Researcher: The target is 7,8-dihydroneopterin aldolase from Gammaproteobacteria: MDIIFLRGLQIETIIGIYDWEREIRQTVVLDLEMATDIRRAAETDDIAHALDYKAVSKRLIEFVENSQFFLVETLAEKVAAILLNEFSIPWVRVTLNKRGAIRGASDVGVLIERGEKPADA

The starting design is a 69-residue minibinder: QNDAGLSPSQREERQSARDYLAFLYGEIVRYARLTRQGAEAGDEEAFEFNRKFFLNNLRLAAYLERFLQ

A model of the two together, with the target as the first chain:
């Protein structure tokens, strides 16, 4: 199974349960792994057969910037759902990091996997 | 500041704000350096990008400083 990845996508959003968290925009970091079959695009050298990761990033930035969820778990689930449902990606791994939330840690977050990996031929 | 008389959850909330403020101070220093590096290199895109984050983090730090007073 081929993977297209996008790492380190920084987005400012309202996230967290504390009163101060509702009043500021914190930076979250998304890392995405998206199942695709790159062979068709590579054989034809045709962008129409490739995953449009620029469109993915634009859509996710818009969604996350305008969200105000309490839990990183919820935000990650919604991001995964967009990838599966709006971009027809069969399987994704989403890592969502919240920097500065835990004393002594560089970041804390969730890693989720959703969908079904297609079988390779 | 003094956490006496606060509930466990209120103490947790104030501590998380202090932890985040400490993180913001580190980010402010980092973006100031990157902003200066962009200016020295004549890299307008890097300068504007890093300056935006530098200024935004200053504003957020000021907010949290008031929250913690």
């Amino acid at each position: 199974m081929d993977i297209i990845f996008l790492r380190g996508l920084q987005i400012e959003t309202i996230i967290g349960i504390y009163d101060w968290e509702r009043e500021i925009r914190q930076t979250v970091v998304l890392d995405l792994e998206m199942a695709t079959d790159i062979r068709r695009a590579a054989e034809t050298d045709d962008i129409a057969h490739a995953l449009d990761y620029k469109a993915v990033s634009k859509r996710l930035i818009e969604f996350v910037e305008n969200s105000q969820f309490f839990l990183v778990e919820t935000l990650a689930e919604k991001v995964a759902a967009i990838l599966l449902n709006e971009f027809s990606i069969p399987w994704v791994r989403v890592t969502l990091n919240k920097r500065g939330a835990i004393r002594g840690a560089s970041d804390v977050g969730v890693l989720i996997e959703r969908g079904e990996k297609p079988a390779d031929a | 500041q003094n956490d006496a008389g606060l509930s466990p959850s209120q103490r947790e909330e104030r501590q998380s704000a202090r932890d985040y403020l400490a993180f913001l101070y580190g980010e402010i220093v980092r973006y100031a350096r990157l902003t200066r590096q962009g200016a020295e290199a004549g890299d307008e895109e890097a300068f504007e990008f890093n300056r935006k984050f530098f200024l935004n983090n200053l504003r957020l730090a000021a907010y949290l400083e008031r929250f913690l007073q």

How does it sit?

Modeller: All structures and outcomes here come from computation, not from experiment. Two binder helices meet the target. On the first, Glu13, Ser16, Ala17 and Tyr20 gather around target Trp20, while Asp19, Phe23 and Glu27 face the target loop carrying Arg99, Gly100 and Arg103. On the second, Asn56 hydrogen-bonds to Glu12 in a target strand, Leu60 and Tyr63 cover target Ile24, and Leu64 and Phe67 rest against Trp20.

Researcher: What comes of giving the binder glutamate in place of Asp19 and asparagine in place of Phe67?

Modeller: The pair is predicted to be neutral, so the starting design remains the incumbent, our best so far. Glu19 still leans on target Arg103. The small, polar Asn67 gives up target Trp20, and binder Glu13 stops packing there, but binder Tyr31 gains a hydrogen bond to target Gln10.

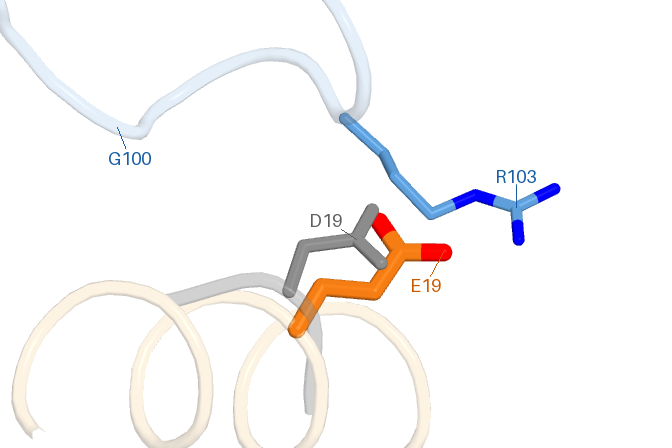
Glutamate (orange) in place of binder Asp19 (gray), with target Gly100 and Arg103 (blue). Throughout, dashed lines are the polar contacts of just the one model drawn; the discussion ignores those that don't recur across predictions.

Researcher: And tyrosine in place of Glu13, with arginine in place of Phe23?

Modeller: This design is less likely to bind, by the model, and is dropped. Its placement is too uncertain to read contacts from. Phe23 lies against target Arg99, which might repel another arginine, but the bulky tyrosine could equally be responsible.

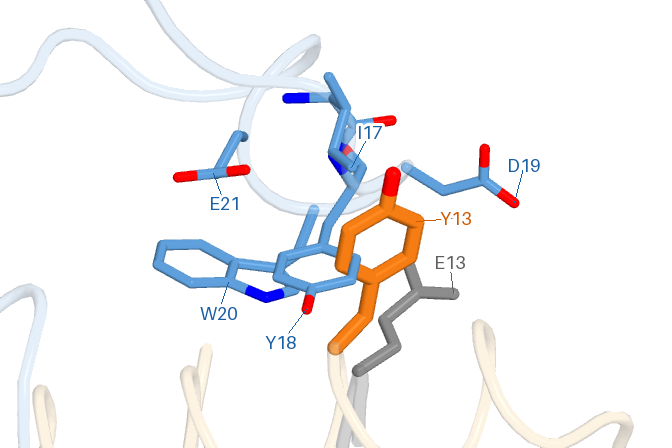
Tyrosine in place of Glu13, overlaid on the earlier design's pose, with target Tyr18, Asp19 and Trp20.

Researcher: What about lysine in place of Arg30 and tryptophan in place of Phe53?

Modeller: Predicted affinity is about the same, and the incumbent stays. The larger ring on the second helix settles against target Glu12, which phenylalanine only grazes. Lysine still leaves a positive charge near target Arg99.

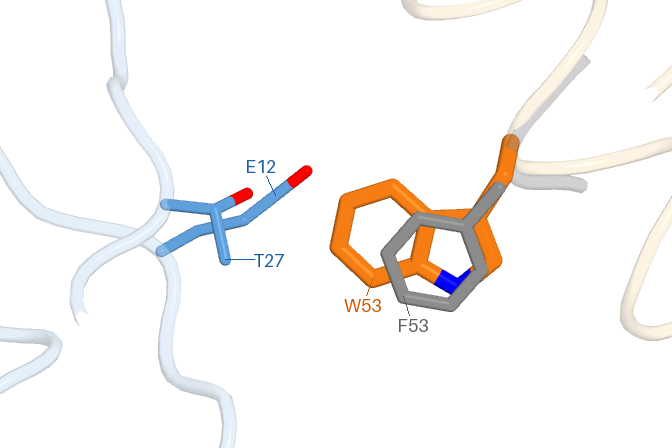
Tryptophan in place of Phe53, with target Glu12 and Thr27.

Researcher: Serine in place of Asp19?

Modeller: It is predicted to be neutral and is not kept. Serine hydrogen-bonds to the backbone of target Gly100 and Arg103, and binder Tyr20 gains a backbone bond to Gly100. Binder Asn56 loses its bond to target Glu12, perhaps offsetting this.

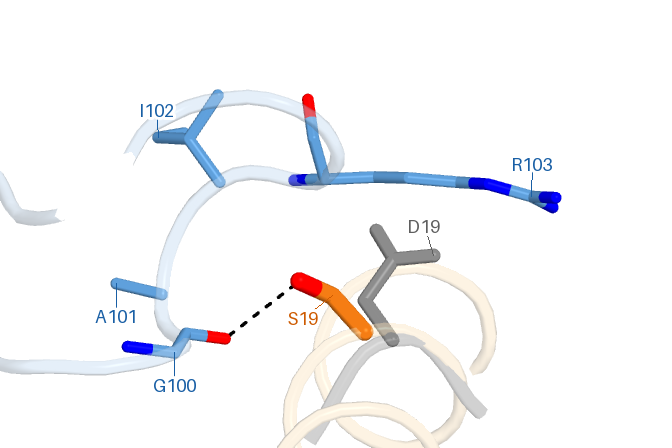
Serine in place of Asp19, with target Gly100 through Arg103.

Researcher: Glutamine in place of Leu60?

Modeller: The modelled interface improves, making this the incumbent. Like leucine, glutamine lies against target Ile24, but its amide also hydrogen-bonds to the backbone of target Arg25, a plausible source of the gain. Binder Tyr31 also bonds to target Gln10, and binder Asn56 packs against target Glu12.

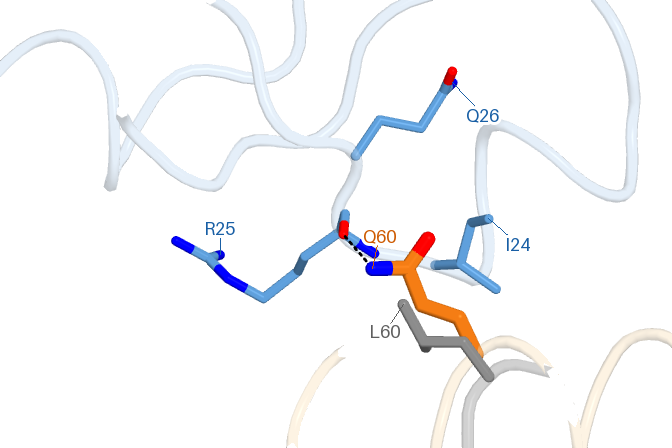
Glutamine in place of Leu60, with target Ile24, Arg25 and Gln26.

Researcher: How about lysine in place of Glu27 and methionine in place of Gln60?

Modeller: The modelled interface holds level, and neither is adopted. Reversing the charge trades a salt bridge with target Arg99 for one with target Glu12, plus a hydrogen bond to target Thr27. Methionine loses the backbone bond but packs against target Ile24 and Arg25. Binder Tyr31 and Asn56 lose their hydrogen bonds.

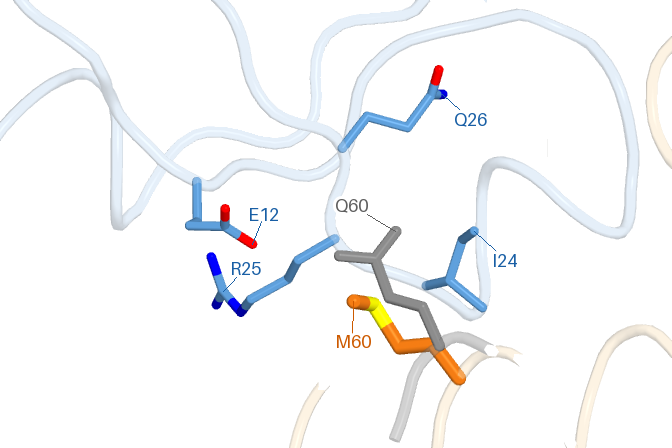
Methionine in place of Gln60, with target Glu12, Ile24, Arg25 and Gln26.

Researcher: Glutamine in place of Glu13, with asparagine in place of Phe53?

Modeller: Together they are predicted to be neutral, so the incumbent stands. Glutamine removes a negative charge near target Asp19 but no longer packs against target Trp20. Asparagine gives up the ring's packing across target Gln10, Glu12 and Thr27. New contacts from binder Glu12 and Ser16 may compensate.

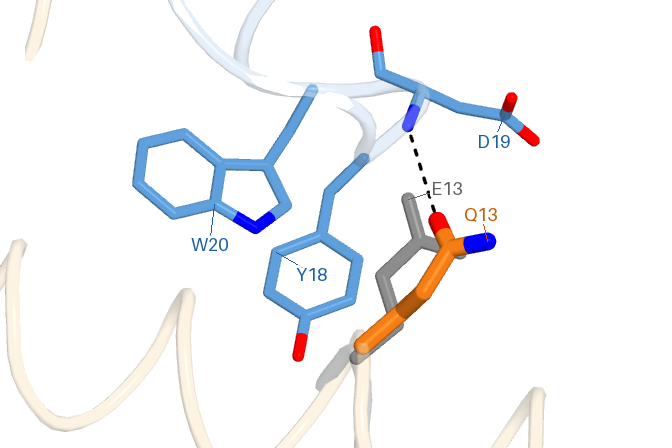
Glutamine in place of Glu13, with target Tyr18, Asp19 and Trp20.

Researcher: And threonine in place of Glu13, with tyrosine in place of Phe53?

Modeller: Predicted affinity hardly moves, and neither is kept. Threonine retains contact with target Tyr18 and the backbone bond to target Trp20, but loses the Trp20 packing and the bond to target Asp19. Tyrosine packs only against target Glu12. Binder Glu12 and Ser16 again gain contacts.

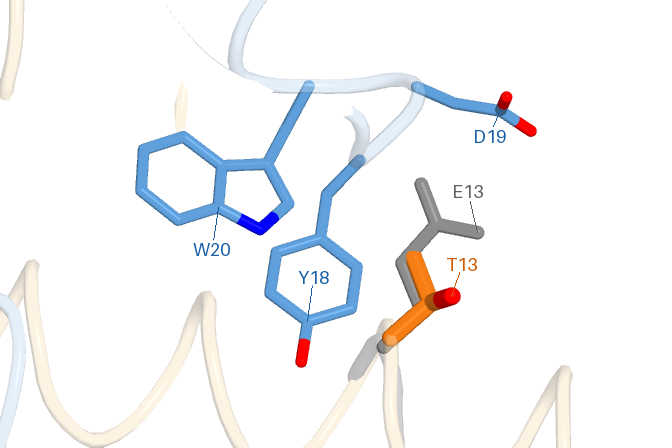
Threonine in place of Glu13, with target Tyr18, Asp19 and Trp20.

Researcher: What of valine in place of Tyr63 and leucine in place of Phe67?

Modeller: Predicted affinity increases, and both join the incumbent. Tyr63 spans target Trp20, Glu23 and Ile24, whereas valine touches only Ile24. Leucine keeps Trp20 and takes over Glu23. Smaller hydrophobic side chains may fit together better here, though neither can be credited alone.

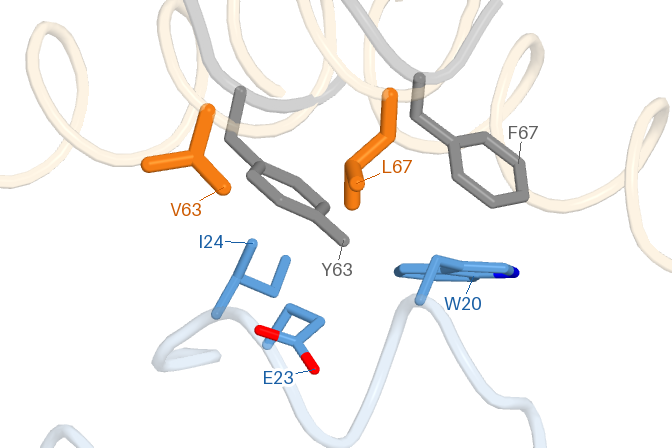
Valine in place of Tyr63 and leucine in place of Phe67, with target Trp20, Glu23 and Ile24.

Researcher: Tryptophan in place of the binder's Glu12, with isoleucine in place of Glu27?

Modeller: The pair is predicted to be deleterious and is set aside. Tryptophan hydrogen-bonds to target Tyr18, which glutamate only brushes, but uncharged isoleucine forfeits the salt bridge to target Arg99. That loss may outweigh the gain.

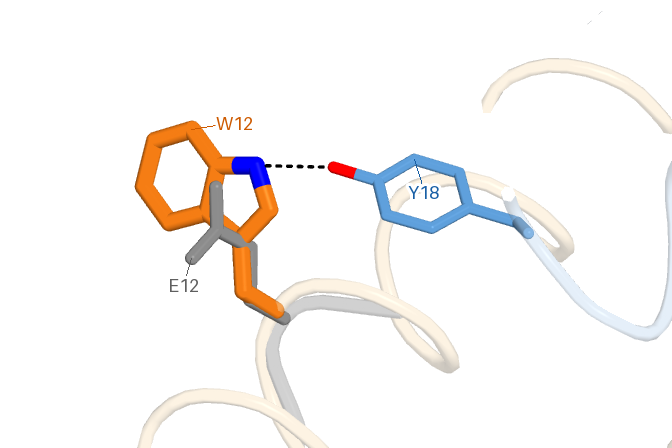
Tryptophan in place of binder Glu12, with target Tyr18.

Researcher: Tyrosine in place of Leu64?

Modeller: The modelled interface deteriorates sharply, so leucine stays. Leu64 rests against target Trp20, and with tyrosine the binder cannot be placed reliably. The larger, hydroxyl-tipped ring probably lacks room.

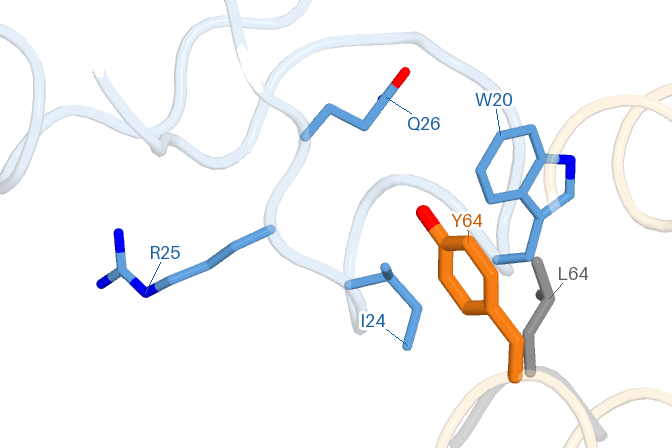
Tyrosine in place of Leu64, with target Trp20, Ile24, Arg25 and Gln26.

Researcher: Methionine in place of the binder's Glu12?

Modeller: That is predicted to be neutral, leaving the incumbent unchanged. Both side chains merely skim target Tyr18, suggesting a peripheral position.

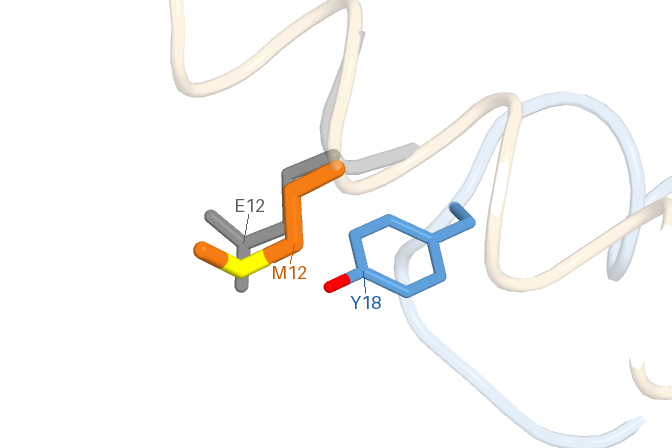
Methionine in place of binder Glu12, with target Tyr18.

Researcher: How about arginine in place of Tyr31 and tyrosine in place of Leu67?

Modeller: This design is more likely to bind, by the model, and becomes the incumbent. Arginine preserves the hydrogen bond to target Gln10, while tyrosine keeps target Trp20 and releases Glu23. The gain may be indirect: binder Glu13 packs against Trp20, binder Phe53 reaches target Thr27, and binder Asn56 bonds to the backbone of target Arg25.

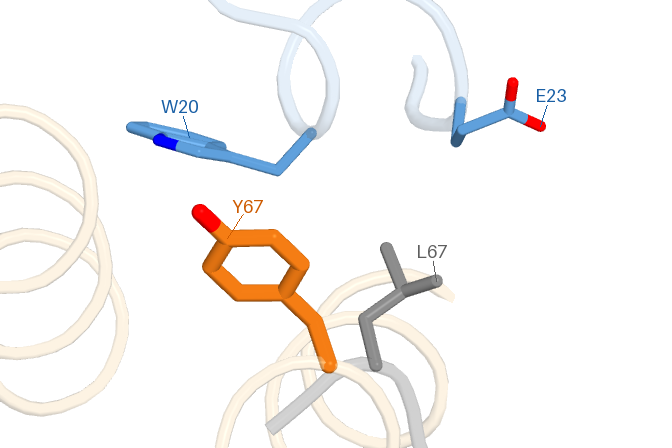
Tyrosine in place of Leu67, with target Trp20 and Glu23.

Researcher: Alanine in place of Glu13?

Modeller: Predicted affinity decreases, so glutamate remains. Alanine removes the like charge near target Asp19, but loses the hydrogen bond to its backbone and the packing against target Trp20. Threonine loses these too in an earlier, neutral design, so the contacts explain this only partly.

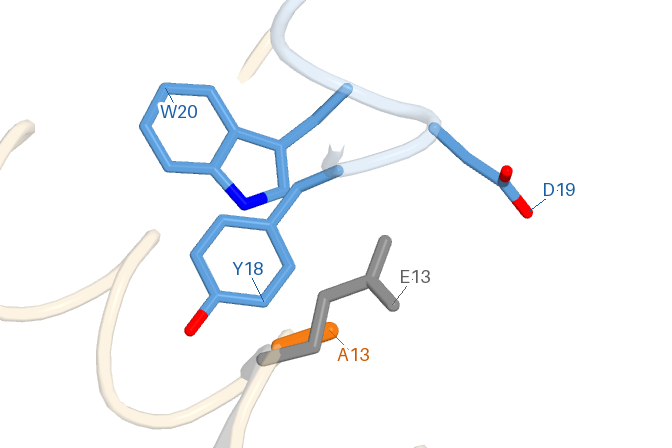
Alanine in place of Glu13, with target Tyr18, Asp19 and Trp20.

Researcher: Glutamate in place of the binder's Gln10?

Modeller: The modelled interface is essentially unchanged, and the incumbent stays. Neither residue makes lasting contact with the target.

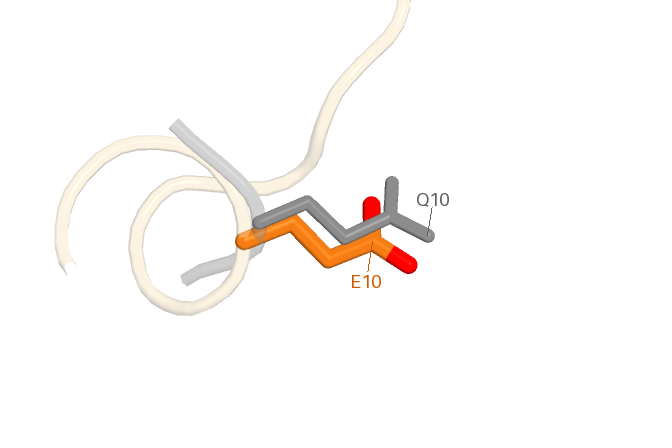
Glutamate in place of binder Gln10, with no target residue near enough to draw.

Researcher: What about tryptophan in place of Arg30 and asparagine in place of Phe53?

Modeller: They are predicted to be strongly deleterious and are discarded. Neither new residue holds onto the target, so the packing across target Gln10, Glu12 and Thr27 disappears. Binder Asp19 also loses the salt bridge it makes with target Arg103 in the incumbent. Since Asn53 is tolerated earlier, the tryptophan or the changed background may matter.

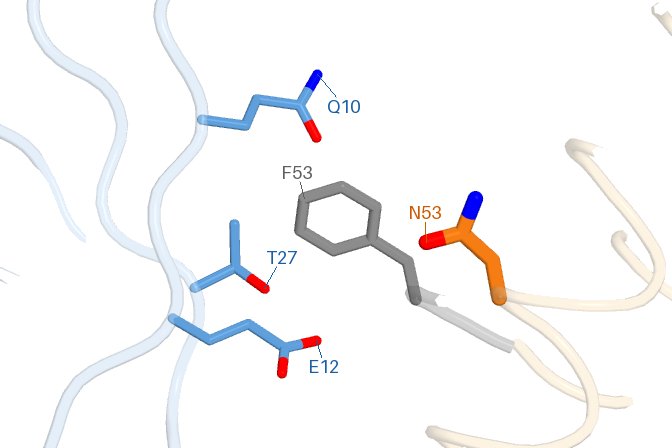
Asparagine in place of Phe53, with target Gln10, Glu12 and Thr27.

Researcher: Valine in place of Phe23, with serine in place of Glu27?

Modeller: Predicted affinity decreases steeply, and neither is kept. Valine touches target Arg99 but loses Gly100, and serine cannot form the salt bridge to Arg99. Binder Asp19 loses its bridge too. The shorter side chains seem to loosen the hold on this whole target loop.

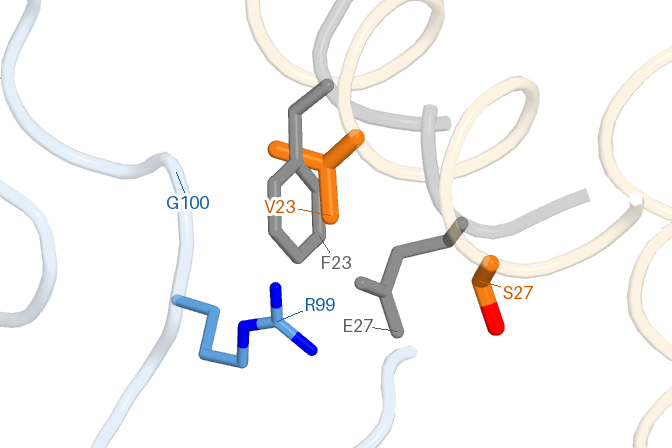
Valine in place of Phe23 and serine in place of Glu27, with target Arg99 and Gly100.

Researcher: And methionine in place of Arg31, with isoleucine in place of Gln60?

Modeller: By the model, this design is far less likely to bind, so the incumbent stands. Methionine drops the hydrogen bond to target Gln10. Isoleucine keeps target Ile24 but loses both packing and bonding to Arg25. Methionine at position 60, tolerated earlier, still touches Arg25, so reaching that residue may be what matters.

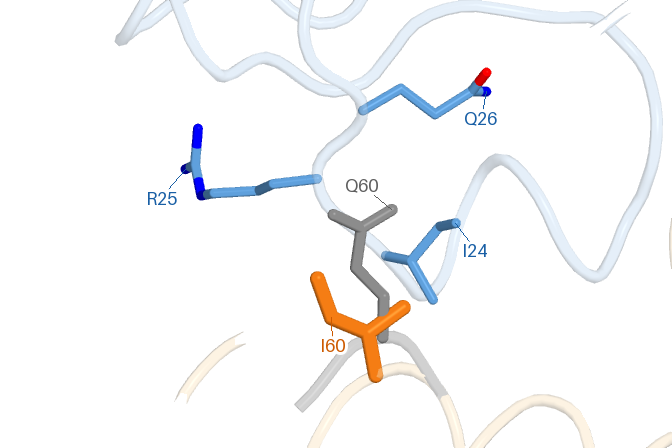
Isoleucine in place of Gln60, with target Ile24, Arg25 and Gln26.

Researcher: Alanine in place of Ser16, with tyrosine in place of Phe49?

Modeller: The pair is predicted to be beneficial and is carried forward. Alanine stays against target Tyr18 but loses serine's hydrogen bond to target Trp20. On the second helix, tyrosine turns packing against target Gln10 into a hydrogen bond. Its hydroxyl or alanine's preference for helices could each contribute.

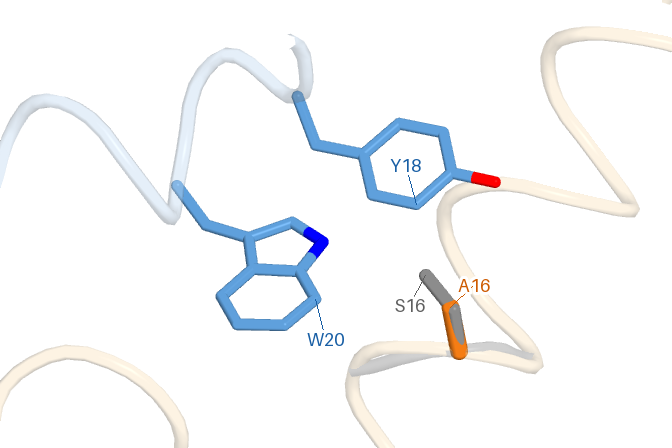
Alanine in place of Ser16, with target Tyr18 and Trp20.

Researcher: Which design is best overall?

Modeller: That incumbent: QNDAGLSPSQREERQAARDYLAFLYGEIVRRARLTRQGAEAGDEEAFEYNRKFFLNNLRQAAVLERYLQ

It carries Ala16, Arg31, Tyr49, Gln60, Val63 and Tyr67. Its modelled interface improves greatly on the start and is predicted with confidence.

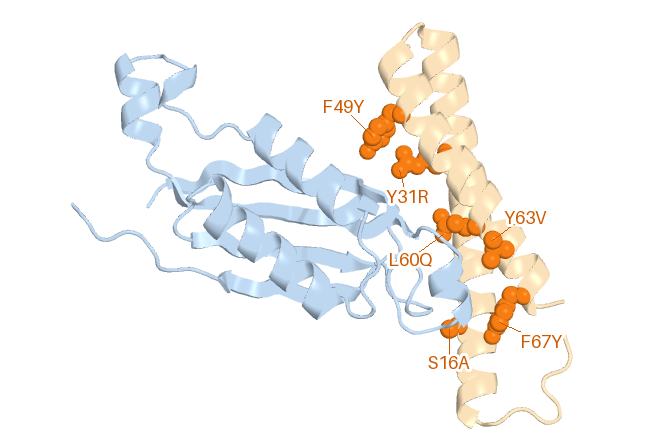
The final complex, with the target pale blue, the binder pale orange and side chains that differ from the start as orange spheres.

Researcher: So what does this target want from a binder?

Modeller: Around target Trp20 and Ile24, the predictions favor closely fitted, largely hydrophobic packing, supplied by binder Ala17, Tyr20, Val63, Leu64 and Tyr67. They disfavor tyrosine at binder position 64 and alanine at 13, where glutamate or a polar substitute appears more suitable.

Beside that patch, they favor hydrogen bonding. Binder Gln60, reaching the backbone of target Arg25, is the clearest case because its predicted benefit appears on its own. Binder Arg31 and Tyr49 bond to target Gln10, and binder Asn56 to target Glu12, with the ring of binder Phe53 lying across those strand residues.

At the target's Arg99 to Arg103 loop, they favor an aromatic residue at binder position 23 flanked by acidic ones at 19 and 27, although 19 also accepts serine. Though the evidence comes from paired mutations, they argue against giving up the Arg99 salt bridge or the Arg25 contact without a replacement.